Antibody substitutions against a DUF4242 domain-containing protein

The surface covered by this antibody Fv, on a DUF4242 domain-containing protein from Actinomycetes, combined helices, loops and short stretches of strand. One part was rich in charged side chains, while another presented prolines, leucines and a methionine. All structures and binding outcomes described here were computed, not measured.

Target sequence: MPRMVITHDVVEIERWLKGKDERAAALGAVGSDVTDFVAADGSTRIAVSATIHDRAALQALIDAPPPEVLAQMESHGVVPPLTVYVEQ

Starting design: VH: QVQLVQSGAEVKKPGASVKVSCKASGYNFRDDASHWVRQAPGQGLEWMGRIFINYGAAKYAPRLQDRVTMTRDTSTSTVYMELSSLRSEDTAVYYCARLIFQRDSPGKRSFYWGQGTTVTVSS VL: DVVMTQSPLSLPVTLGQPASISCKSSQSYVDSDASSYLNWFQQRPGQSPRRLIYKVSNRASGVPDRFSGSGSGTDFTLKISRVEAEDVGVYYCMQDYPSPWTFGQGTRLEIK

Binder residues carry the prefix VH or VL, and unprefixed residues belong to the target. Numbering is sequential along each chain, with no antibody scheme applied. Each round made a substitution in the working design, meaning the best so far, and was judged against it.

1. The bottom line on VL Y97D was poorer predicted binding. The tyrosine, in CDR-L3, had packed against R15 and S75 and hydrogen-bonded to both the side chain and backbone of S75. The variant could not be placed reliably on the target. Aspartate might seem a natural partner for R15, but it was probably too short to replace the ring and its hydroxyl.

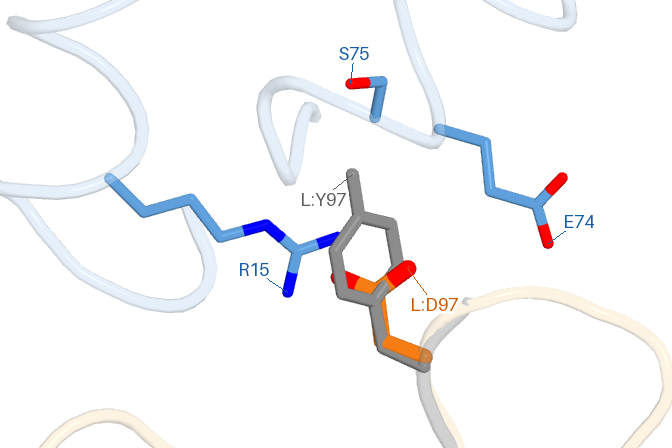
VL Y97D, laid onto the earlier pose, with the old side chain gray, the new one orange and target R15, E74 and S75 blue. Dashes in these pictures mark polar contacts in a single prediction; the description keeps to bonds found in a majority of the models.

2. Here VH R103G was examined, and it diminished predicted binding. This CDR-H3 arginine had only grazed D9, and the glycine variant had no trustworthy pose, so contacts explained little. Removing a positive charge near an aspartate, or making the loop more flexible, could have been responsible.

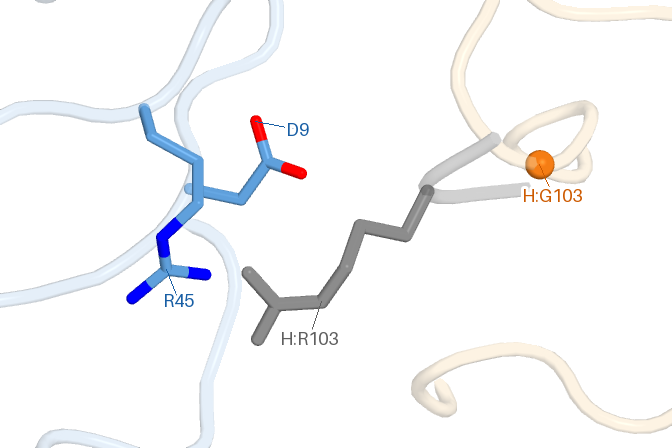
VH R103G beside target D9 and R45.

3. Relative to the working design, VH A57L was predicted to be detrimental to binding. The alanine, in CDR-H2, lay just within reach of L70. A larger hydrophobic group could in principle have extended that contact, but the variant's position was uncertain. There may have been too little room for a branched side chain.

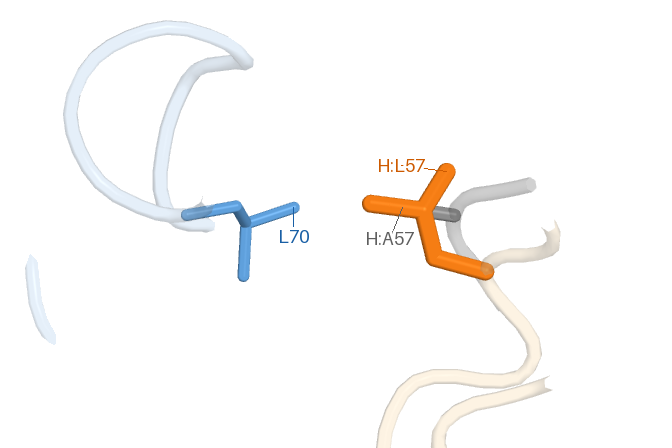
VH A57L beside target L70.

4. With VH F52R introduced, the computed affinity for the target fell. The CDR-H2 phenylalanine had rested against E74, and no dependable arrangement emerged for arginine. Although arginine could pair with a glutamate, VH R50 already formed a salt bridge with E74. The substitution plausibly sacrificed a flat packing surface while crowding positive charges together.

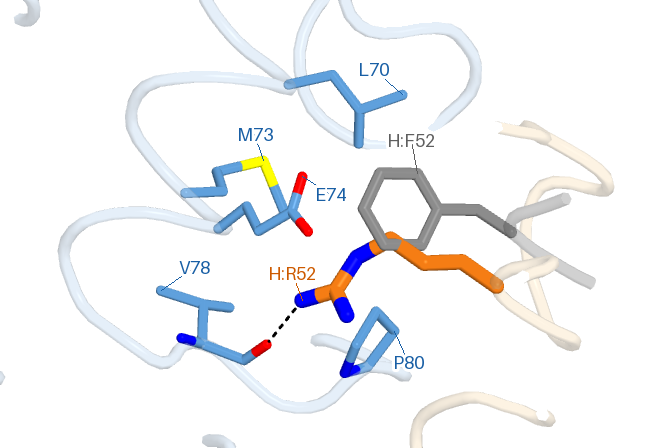
VH F52R with target L70, M73, E74, V78 and P80.

5. With VL K55R, the binder's modelled hold on the target loosened. The CDR-L2 lysine had formed a salt bridge with E12, whereas the variant's contacts could not be assigned with confidence. Since the charge was preserved, the longer reach and broader tip of arginine may have suited this site less well.

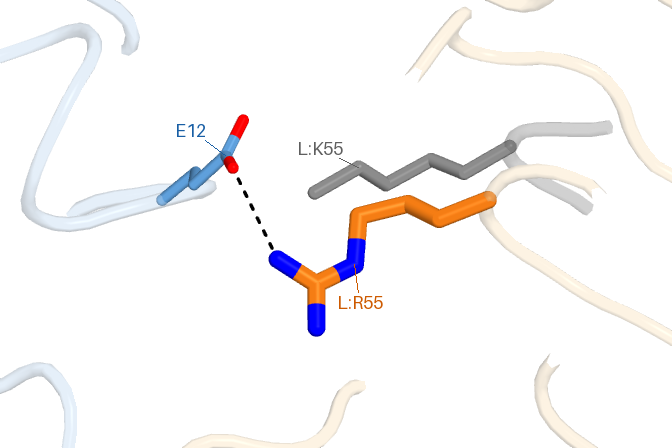
VL K55R beside target E12.

6. Next came VH R30I, under which predicted binding held about level. The CDR-H1 arginine had made a salt bridge with D9 and packed against P81, but it also sat near the like charge of R45. Isoleucine merely brushed P80 and P81. Relief from repulsion may have offset the lost attraction, and the working design kept its arginine.

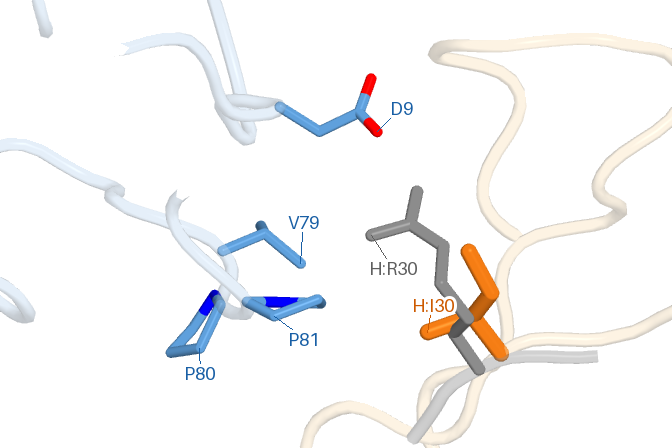
VH R30I with target D9, V79, P80 and P81.

7. For VL Y37E, the bottom line was essentially unaffected predicted binding. The CDR-L1 tyrosine had hydrogen-bonded to E12 and R15 and lain against R15, while glutamate made no lasting contact. The contacts did not explain why losing these interactions cost so little. The substitution was not carried forward.

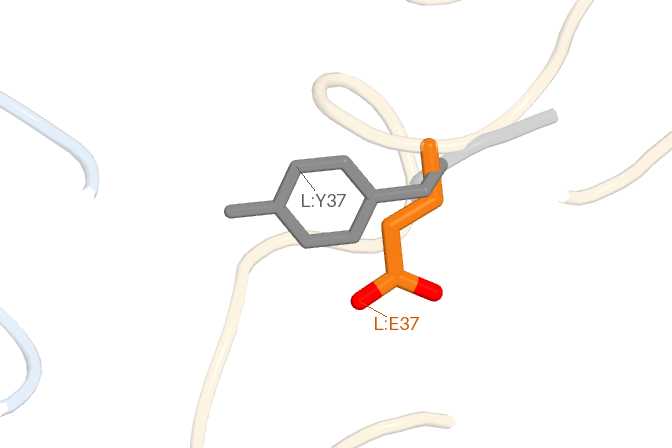
VL Y37E, with the old binder laid onto the new pose and no target residue near enough to draw.

8. This round examined VH R50H, which left modelled binding about the same. The salt bridge from this CDR-H2 arginine to E74 gave way to a glancing contact from the shorter, mostly neutral histidine. That suggested a modest net value for the bridge, as can happen when charged groups must shed water to pair. Arginine stayed.

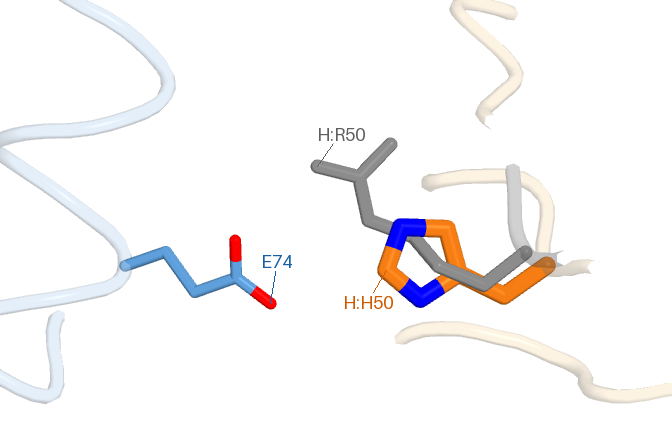
VH R50H beside target E74.

9. VH Y55V was expected to harm binding relative to the working design. The tyrosine, in CDR-H2, had spread across a hydrophobic patch formed by P65, L70, M73 and P80. The valine variant yielded no reliable pose. Valine is hydrophobic too, but its short, branched side chain probably could not span the patch.

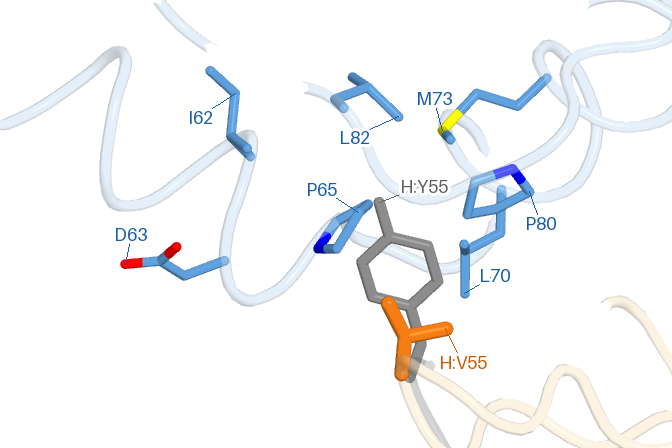
VH Y55V, laid onto the earlier pose, with target residues including P65, L70, M73 and P80.

10. With VH N54Y introduced, predicted affinity rose sharply. The CDR-H2 asparagine had packed against P80 alone, and tyrosine covered P81 as well. Aromatic faces stack well on proline rings, which likely accounted for the gain. Elsewhere, VH F101 picked up packing against T44, and VH R109 came near the like charge of R15. This variant became the working design.

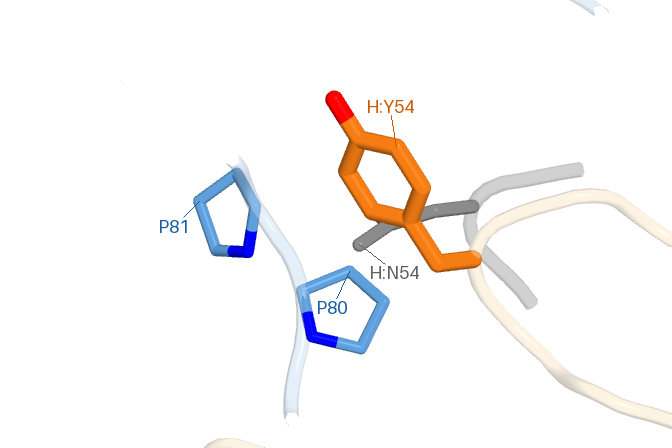
VH N54Y beside target P80 and P81.

11. With VH R109Y, the computed hold on the target was little changed. The CDR-H3 arginine had leaned on V11 while lying close to R15. Tyrosine kept no consistent contact, and VH F101 lost its packing against T44. Reduced repulsion may have balanced reduced packing, and the substitution was set aside.

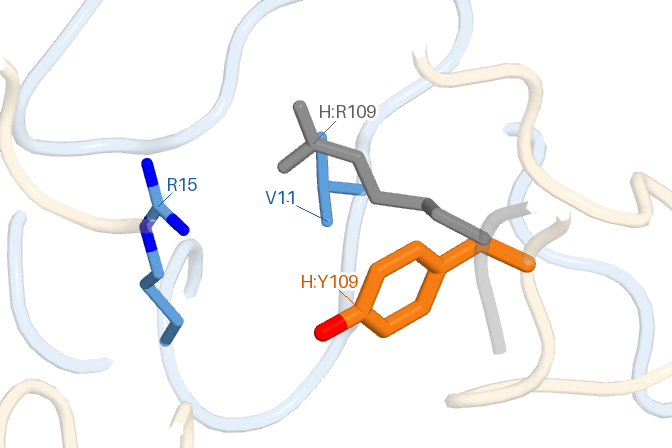
VH R109Y with target V11 and R15.

12. As for VH Y55L, predicted binding worsened greatly. In the working design, the tyrosine now hydrogen-bonded to the backbone of I62 while packing against P65, L70 and M73. The leucine variant could not be positioned with any certainty. Like valine, leucine lacks both a ring and a side-chain hydrogen-bond donor, suggesting that hydrophobicity alone was insufficient here.

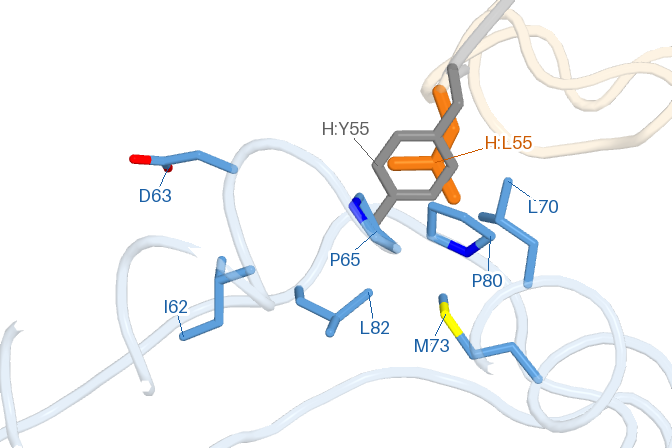
VH Y55L with target residues including I62, P65, L70 and M73.

13. The upshot of VH R30W was poorer predicted binding. By this stage the arginine only skimmed P80, and tryptophan found no stable contact, while VH F101 lost its packing against T44. These small changes did not clearly explain the result. Given that isoleucine had been tolerated in the starting design, the bulkier indole may have disturbed CDR-H1 or its neighbours.

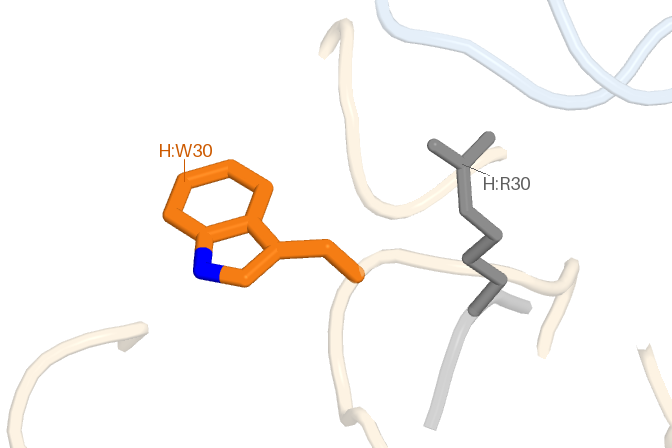
VH R30W, with the old binder laid onto the new pose and no target residue within drawing range.

14. Here VH Y55W was examined, and it enhanced predicted binding. Tryptophan retained the hydrogen bond to the I62 backbone and the packing against P65, L70 and M73, and it also reached P80 and L82. Its indole offers a donor on a broader ring system, the likely advantage over tyrosine, leucine and valine. VL Y37 regained packing against R15, while VH F101 lost its own against T44. The substitution joined VH N54Y in the working design.

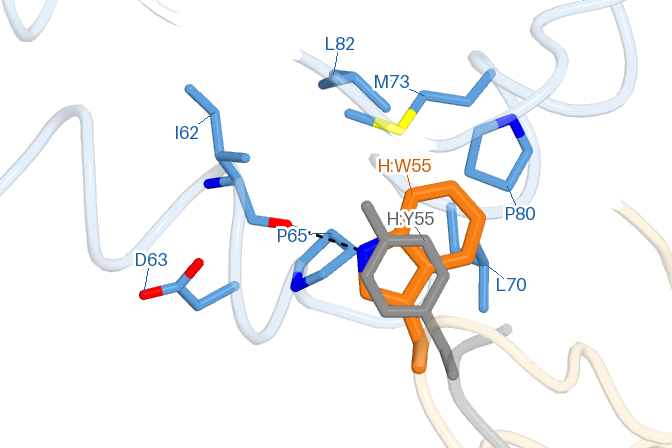
VH Y55W with target residues including I62, P65, L70, M73, P80 and L82.

15. Against the working design, VH F52N was predicted to be detrimental. The phenylalanine had been lying against both L70 and E74, whereas asparagine scarcely reached E74. Together with the arginine result, this suggested that the position needed a broad nonpolar surface more than a polar partner for the glutamate.

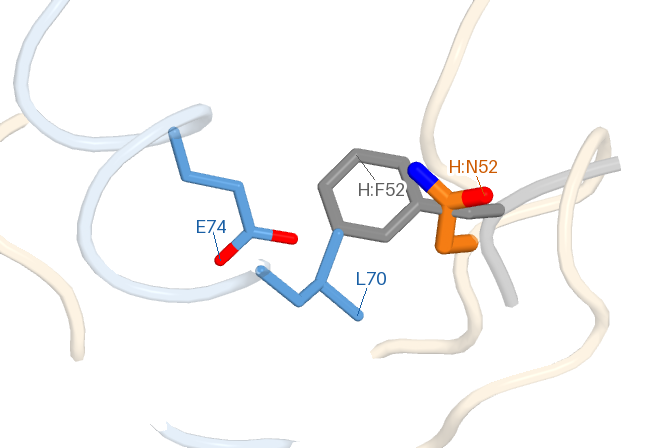
VH F52N beside target L70 and E74.

16. With VH F101M introduced, modelled affinity held roughly steady. The CDR-H3 phenylalanine had packed against D9, V10, V11 and V79, while methionine made only light contact with V10, V11, T44 and V79. A flexible hydrophobic chain was apparently adequate on this valine-rich surface, though the working design retained phenylalanine.

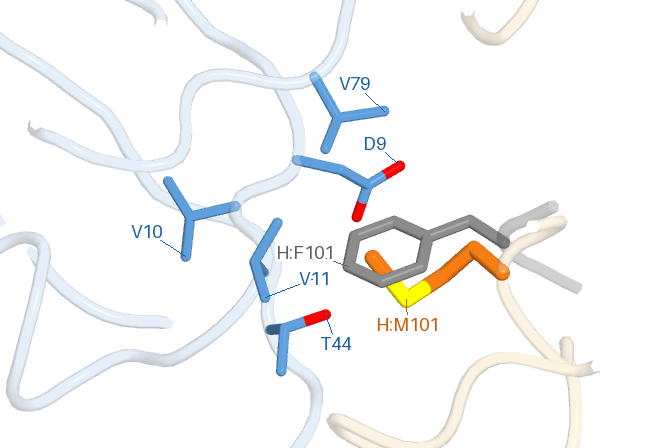
VH F101M with target D9, V10, V11, T44 and V79.

17. With VH R50Y, the predicted hold on the target loosened. Tyrosine replaced the salt bridge to E74 with a hydrogen bond and packing, and VH W55 no longer packed against P80. Because histidine had been tolerated earlier, loss of charge alone seemed an unlikely cause. The larger ring may instead have shifted how CDR-H2 sat on the target.

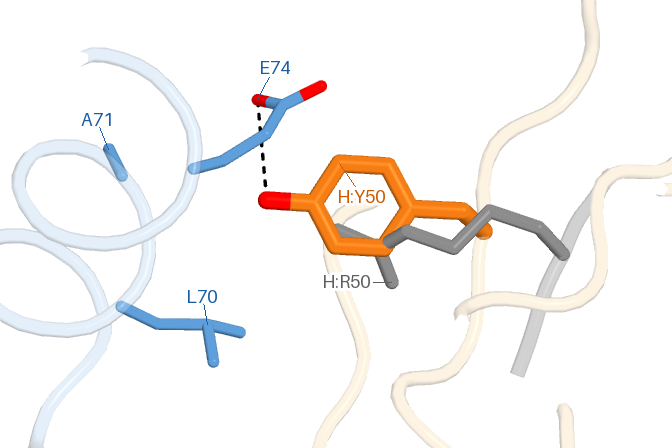
VH R50Y with target L70, A71 and E74.

18. In the case of VH G107E, predicted binding improved. The CDR-H3 glycine had lightly touched T44, and glutamate made no persistent target contact, so direct interactions did not explain the gain. Nearby, VH R103 began packing against R45. Glutamate may have restrained the loop or tempered its positive charge. The substitution was carried forward.

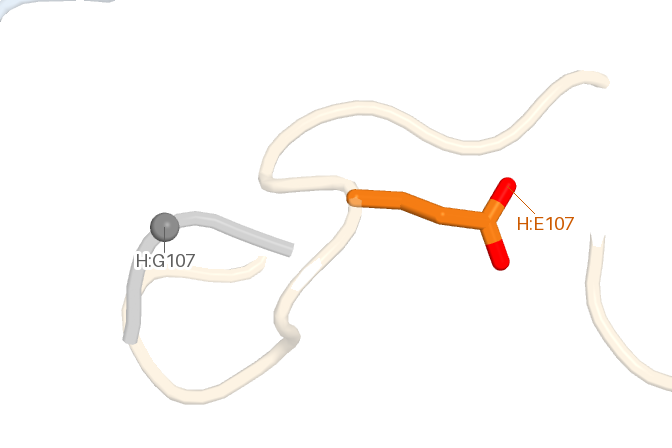
VH G107E, with the old binder laid onto the new pose and no target residue close enough to show.

The best design overall carried VH N54Y+Y55W+G107E. It was predicted to bind far better than the starting design, and its interface was modelled with confidence.

Final design: VH: QVQLVQSGAEVKKPGASVKVSCKASGYNFRDDASHWVRQAPGQGLEWMGRIFIYWGAAKYAPRLQDRVTMTRDTSTSTVYMELSSLRSEDTAVYYCARLIFQRDSPEKRSFYWGQGTTVTVSS VL: DVVMTQSPLSLPVTLGQPASISCKSSQSYVDSDASSYLNWFQQRPGQSPRRLIYKVSNRASGVPDRFSGSGSGTDFTLKISRVEAEDVGVYYCMQDYPSPWTFGQGTRLEIK

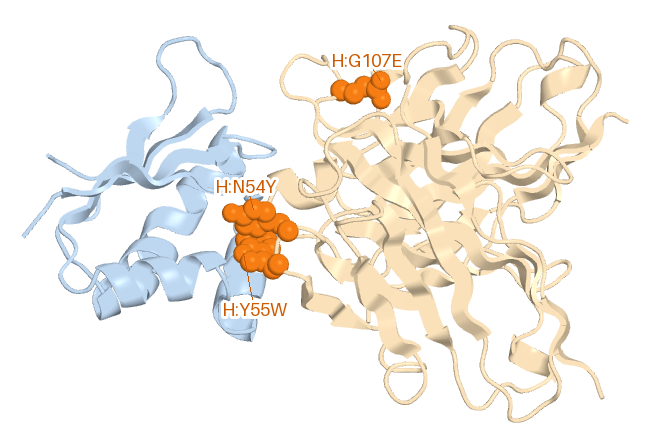
The whole final complex, with the target pale blue, the binder pale orange and side chains that differ from the start as orange spheres.

What this target wanted, according to the predictions, was above all aromatic coverage from CDR-H2. They favored tyrosine at VH 54 against P80 and P81, phenylalanine at VH 52 against L70 and E74, and tryptophan at VH 55, spanning P65, L70, M73 and P80 while hydrogen-bonding to the I62 backbone.

Around that core, they favored tyrosine at VL 97 for R15 and S75, lysine at VL 55 for E12, and arginine at VH 103, which formed a salt bridge with D9 in the final complex. Glutamate was preferred to glycine at VH 107, probably for indirect reasons. VH 50 accepted arginine or histidine opposite E74, and VH 101 accepted phenylalanine or methionine.

The predictions argued against aliphatic side chains at VH 55, polar or charged replacements for the rings at VH 52 and VL 97, and the bulk of tryptophan at VH 30, tyrosine at VH 50 or leucine at VH 57. Trading a well-seated ring for a seemingly complementary charge never improved predicted binding.